User: The target is a DUF5655 domain-containing protein.

Target sequence: MKEENVNKLNALFSNLKSENQKLKESLEKKKSEDDLFIEGFKTLCKNFIDPKMQEFRRMLRQNGFGCKISFNEEIKNGLGINSQTNIKLQISRNVDSNFYTNDKFPHIMFVADKNLKRIVVHQDTIFQNGTGTAASKEKTYTLENLHEDDVEKEILESIENILVNK

Starting minibinder: QRIDAAALVAERERLIDENADYFERLYEAGAGMQQYYEFRDFVEEFQDLRARGSSAERFAELLSRFKRFLASQ

A model of the two together, with the target as the first chain:
Amino acid sequence: MKEENVNKLNALFSNLKSENQKLKESLEKKKSEDDLFIEGFKTLCKNFIDPKMQEFRRMLRQNGFGCKISFNEEIKNGLGINSQTNIKLQISRNVDSNFYTNDKFPHIMFVADKNLKRIVVHQDTIFQNGTGTAASKEKTYTLENLHEDDVEKEILESIENILVNK
Amino acid sequence: QRIDAAALVAERERLIDENADYFERLYEAGAGMQQYYEFRDFVEEFQDLRARGSSAERFAELLSRFKRFLASQ
């Protein structure tokens, strides 16, 4: 092989290595930032969201409503289907309801969107006519601006929407 | 034939005692929060059934579900 062509090929491989290293460093930085956001979200759940959900759970159950609080971790599968990390409060009309059935239950979720670095408040109310009020204005917060009073307000508003409309 | 309520309470207490440290460590690590929330839900539901004076049959049903959950861990 001509020396000129050897040098050209070597330069090509060097450029490819440099580009691959830059991509690798960018992916590692994104992963680190995503991990920190999720860790911060889990801390908010432990300190603010879960304690408030527990307060409402006690009141709901004392008044004859079923209530389940769950924490759901991000899920990926071989089909590319994902679910985002979230904490959810589900409500039913009966304290003895089985939340593990295929039945859908109205709920509020605080969803960690690690791409936006925001917490998305999502509610799902069940209406017979398919007219939903959930997510009409997907309220969002940062880790820094979601306070205990905001959590309480969001949960109360969701309970009102669920119970008044049914 | 009667369900022995004292035996059910003792078995529930044993299962909680044997497993609580494991789930608490998962919670503190932040890696197993989902499993911790499920465990906590069972514990709280047992407390609720007792406070309402629920039947031994309902307690036995919940205990059966709890055992299945623990076995899946």

Expert: All structures here, and all verdicts on whether binding rises, falls or holds, are computed rather than measured.

User: What do Q34K and E45R do together in the binder's second helix?

Expert: They are predicted to boost binding, and this mutant becomes the incumbent, the design that later replacements build on. K34 still rests against the target's F71 but gives up the hydrogen bond Q34 makes to the backbone of E73. R45, like E45, only grazes the target's R57, and now also brushes D96 and S97. Reversing a negative charge near D96 may help, but neither replacement can take the credit alone.

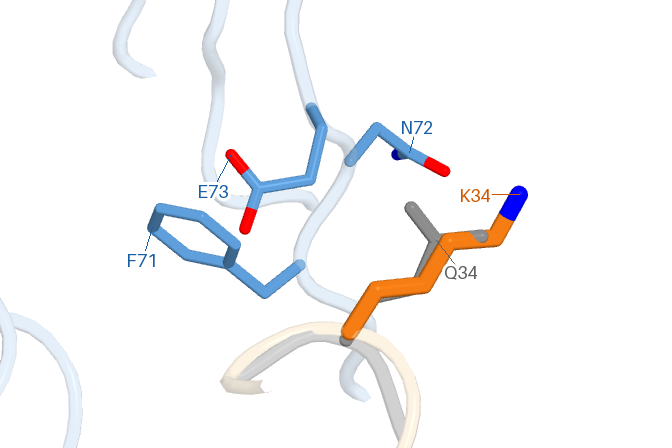
Q34K beside target F71, N72 and E73, with the old side chain gray, the new one orange and target residues blue. Dashes in these pictures mark polar contacts in a single prediction; the discussion ignores those that don't recur across predictions.

User: What about D48N, further along that helix?

Expert: It ranks worse, so D48 stays. The aspartate forms salt bridges with the target's R57 and R61. Asparagine has nearly the same shape but no charge, and manages only hydrogen bonding and packing with R61. The lost charge pairing is the likely cost.

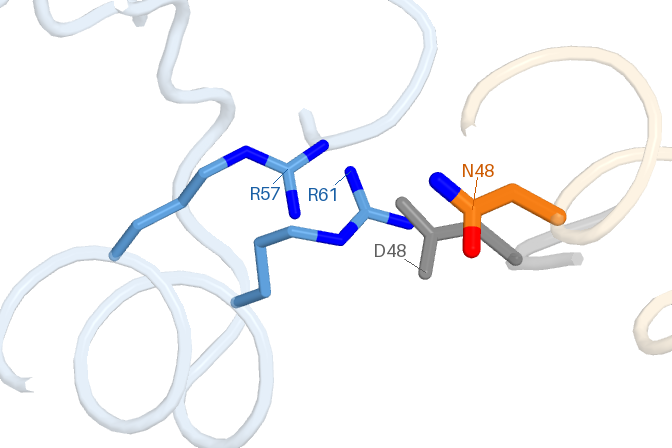
D48N with target R57 and R61.

User: And D48E?

Expert: Predicted binding is about the same, and the incumbent stands. Glutamate preserves the salt bridges to the target's R57 and R61 and still lies against R61. Those long, flexible arginines seem to accommodate an extra methylene when the negative charge remains.

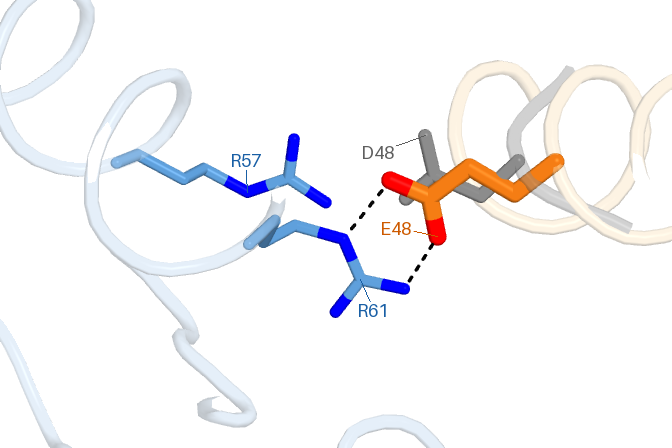
D48E beside target R57 and R61.

User: How does Y27I, in the first helix, fare?

Expert: This mutant is predicted to bind more weakly and is dropped. Tyrosine and isoleucine each lean on the target's K46 and hydrogen-bond to it through the backbone, so the contacts do not explain the difference. A flat ring may cover the lysine's hydrocarbon stem better than a branched side chain does.

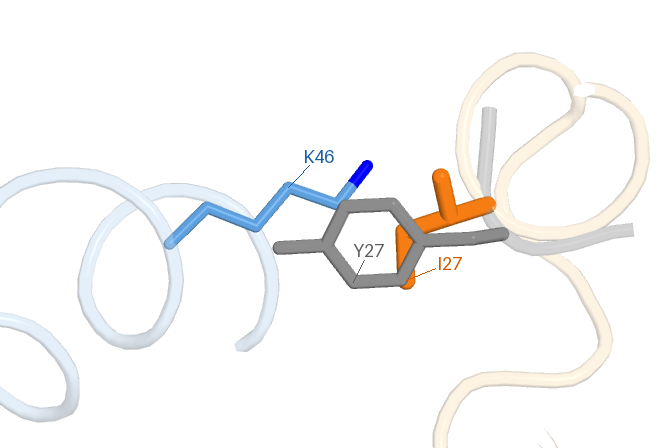
Y27I next to target K46.

User: Back at position 48, what does D48Q do?

Expert: It underperforms in silico, leaving D48 in place. Glutamine touches the target's R61 but cannot form the salt bridges to R57 and R61, and the binder's E44 loses its hydrogen bond to target Q54. Since the similarly sized glutamate is tolerated, charge looks more important than length.

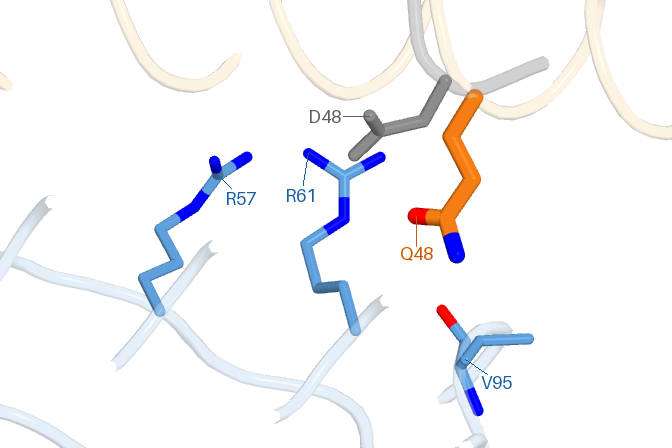
D48Q with target R57, R61 and V95.

User: What happens with Y37H in the second helix?

Expert: It is predicted to diminish binding sharply, so Y37 remains. Tyrosine hydrogen-bonds to the target's D50 and nestles against that residue and the strand residues I69, S70, F71 and I87. Histidine keeps the hydrogen bond but no longer reaches S70 or I87. Elsewhere, target K46 loses its backbone bond from binder Y27 and its packing with M33, and binder E38 loses its salt bridge to target K68. The smaller, more polar ring probably underfills this largely hydrophobic site and unsettles its neighbours.

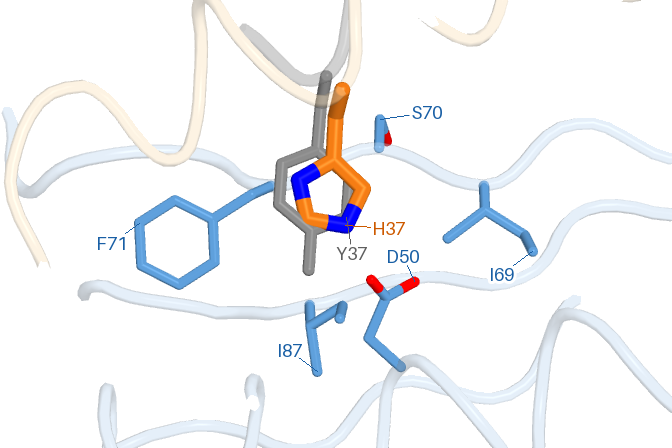
Y37H among target D50, I69, S70, F71 and I87.

User: What if K34Q restores the original glutamine?

Expert: The mutant ranks about level, and K34 is retained. Where lysine contacts only the target's F71, glutamine adds N72 and E73 and regains its bond to the E73 backbone, while binder E38 loses a hydrogen bond to target Y100. With position 34 making so little difference, E45R is the likelier source of the earlier gain.

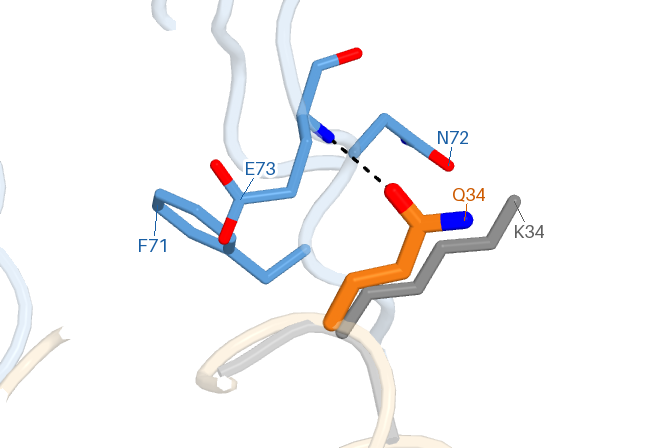
K34Q alongside target F71, N72 and E73.

User: Then what does R45S do?

Expert: It leaves predicted binding essentially unchanged, so the incumbent keeps R45. Arginine skims the target's R57, D96 and S97, and serine skims only R57. As a small neutral residue does equally well, the earlier benefit may come from removing glutamate near the acidic D96, with no need for a positive charge.

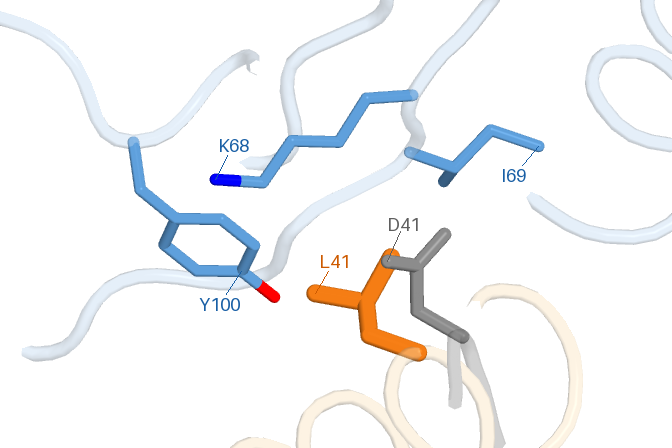
D41L with target K68, I69 and Y100.

User: That figure's edit, D41L, comes paired with D48S in the second helix. How does the pair fare?

Expert: The pair ranks far worse and is discarded. In the incumbent, D41 sits at the fringe of the target's K68 and Y100, while D48 pairs with R57 and R61. The mutant has no reliably predicted placement on the target, so its contacts cannot be read. Losing the charge at 48 plausibly contributes, but the effects cannot be separated here.

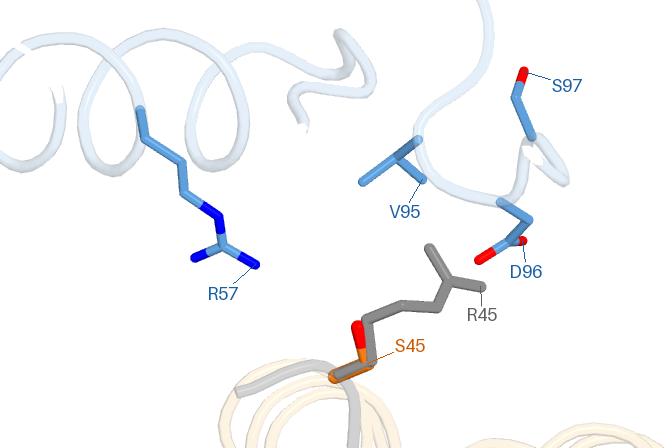
R45S near target R57, V95, D96 and S97.

User: How about Y27W?

Expert: It performs about equally in silico, and Y27 stays. Tryptophan maintains the packing and backbone hydrogen bond with the target's K46, although binder R52 loses its salt bridge to target D96. Set beside the isoleucine result, this suggests that position 27 favors an aromatic face.

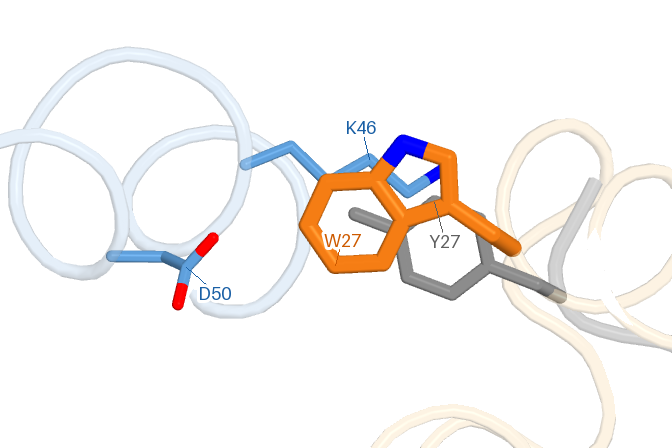
Y27W with target K46 and D50.

User: What does E38D do in the second helix?

Expert: Binding is predicted to hold roughly steady, and E38 is kept. Glutamate makes a salt bridge to the target's K68 and a hydrogen bond to Y100, whereas the shorter aspartate hardly reaches Y100. The bridge from binder R52 to target D96 also disappears. These polar links appear dispensable, perhaps because water competes well for them.

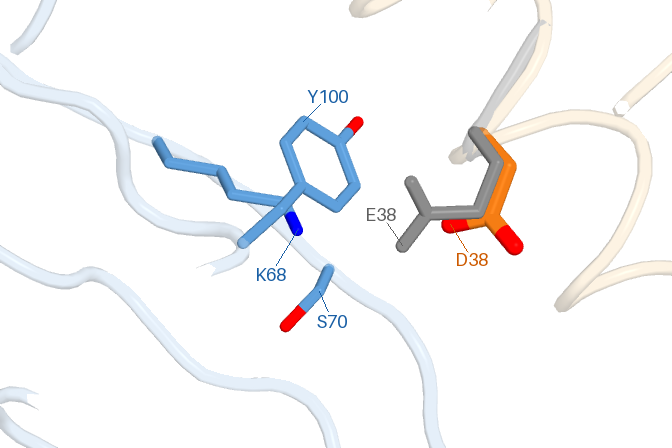
E38D near target K68, S70 and Y100.

User: And R40K, in the same helix?

Expert: This mutant is predicted to bind far worse and is set aside. Lysine still forms the salt bridge to the target's D50, but binder Y37 slips off target S70 and binder E44 loses its hydrogen bond to target Q54. Positive charge alone is apparently insufficient. Arginine's broad guanidinium group may hold the helix in a better position, though the contacts only partly explain so large a drop.

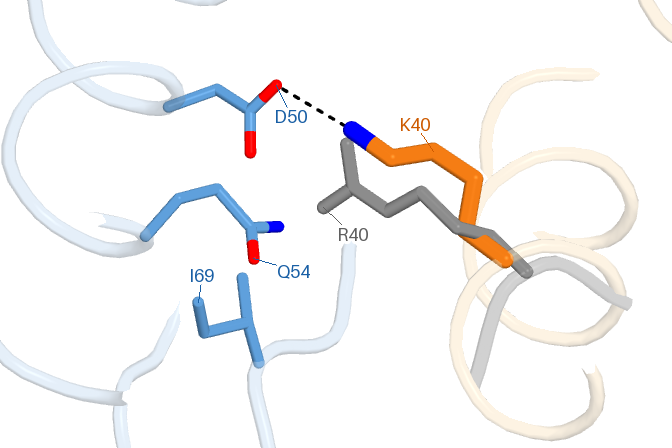
R40K with target D50, Q54 and I69.

User: What is the outcome for Y37W?

Expert: It underperforms severely in silico, so the incumbent stands. No trustworthy bound arrangement emerges to compare with tyrosine's fit against the target's D50, I69, S70, F71 and I87. Tryptophan is bulkier and lacks the hydroxyl suited to D50. With histidine also faring badly, the site seems to need tyrosine's particular size and reach.

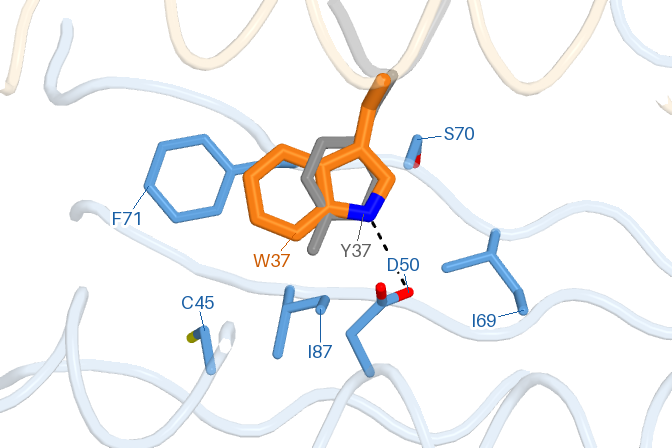
Y37W among target C45, D50, I69, S70, F71 and I87.

User: How does D48A compare?

Expert: Weaker binding is predicted, and D48 stays. Alanine makes only glancing contact with the target's R61, the salt bridges to R57 and R61 vanish, and binder R52 comes away from target V95. This fits the pattern at 48, where only another acid matches aspartate.

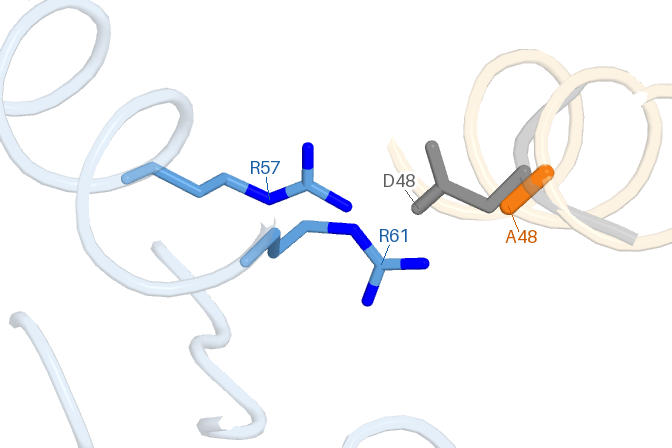
D48A facing target R57 and R61.

User: What about G30N, in the loop between the first two helices?

Expert: It is predicted to bind more tightly and becomes the incumbent, carrying K34 and R45 along. Glycine offers only a backbone hydrogen bond to the target's K42. Asparagine keeps that bond, settles against K42 and adds hydrogen bonds to E39 and K46. Its amide can both donate and accept, which probably suits this mix of acidic and basic helix residues.

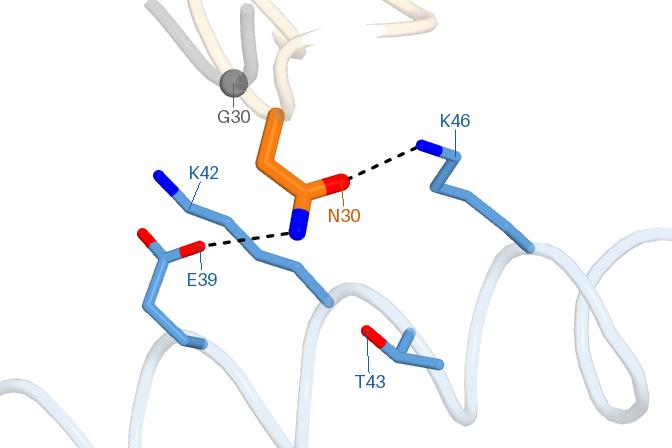
G30N beside target E39, K42, T43 and K46.

User: What do M33T in the second helix and R65F in the third do together?

Expert: They rank far worse, and neither is kept. M33 lies against the target's K42, K46 and F71, with a backbone hydrogen bond to E73, while threonine merely brushes F71 and E73. F65 rests on target N98 and Y100, where arginine only grazes Y100. New hydrogen bonds join binder G32, K34 and E61 to target K42, N72 and N98, respectively, but binder Y27 loses its hold on K46 and N30 its bond to E39. Lost methionine packing is a plausible cause, although R65F may share the blame.

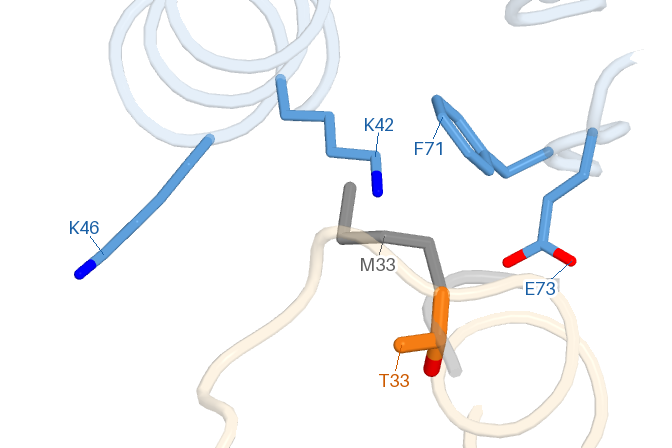
M33T with target K42, K46, F71 and E73.

User: What does D41L do by itself?

Expert: It is predicted to diminish binding, so D41 remains. Aspartate now sits against the target's K68, and leucine contacts Y100 as well. However, binder E38 loses its salt bridge to K68, and target R57 loses its packing with binder E44 and its bridge to D48. The hydrophobic side chain seems to disturb the surrounding charged network. The drop is smaller than when paired with D48S, though the incumbent differs.

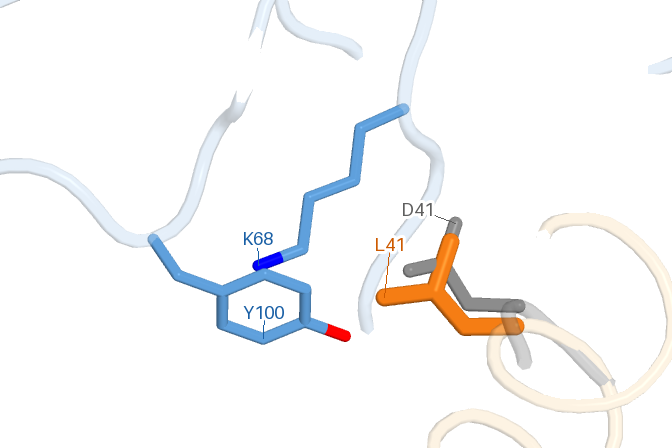
D41L next to target K68 and Y100.

User: And G32P in the loop, combined with M33T?

Expert: Much weaker binding is predicted, and the incumbent is unchanged. Proline presses on the target's K42 and F71, where glycine only skirts E73, but T33 again gives up methionine's packing. Binder K34 gains hydrogen bonds to target N72 and E73. Binder N30 shifts onto K46, losing its bond to E39 and its hold on K42. Both mutants containing M33T fall steeply, which points to methionine's importance, but M33T never appears alone and proline may itself distort the loop.

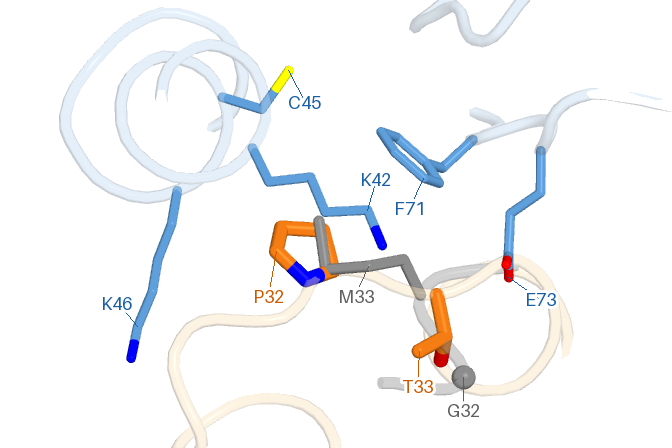
M33T and G32P among target K42, C45, K46, F71 and E73.

User: Which design comes out best overall?

Expert: The one carrying G30N, Q34K and E45R. It ranks far better than the start, and its interface is predicted with confidence.

Final sequence: QRIDAAALVAERERLIDENADYFERLYEANAGMKQYYEFRDFVERFQDLRARGSSAERFAELLSRFKRFLASQ

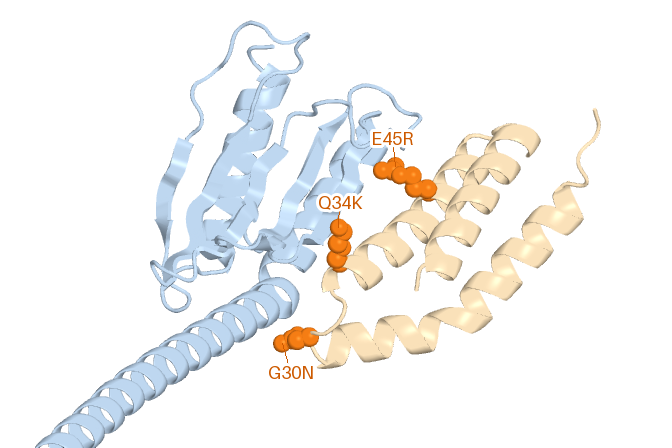
The final complex, with the target pale blue, the binder pale orange and the side chains that differ from the start as orange spheres.

User: What does this target want from a binder?

Expert: The predictions favor a second helix anchored by tyrosine at 37, fitted against the target's I69, S70, F71 and I87, and arginine at 40, with both engaging target D50. They also favor an acid at 48, either aspartate or glutamate, facing target R57 and R61. Around the binder's loop, they prefer an aromatic ring at 27 against target K46, asparagine at 30 for E39, K42 and K46, and probably a long, flexible methionine at 33 reaching F71.

Binder positions 34, 38 and 45 look more forgiving, though glutamate at 45 seems best avoided. The predictions disfavor neutral residues at 48, isoleucine at 27, leucine at 41 and the combinations containing threonine at 33. Even conservative-looking replacements at the anchors, histidine or tryptophan at 37 and lysine at 40, carry large predicted costs.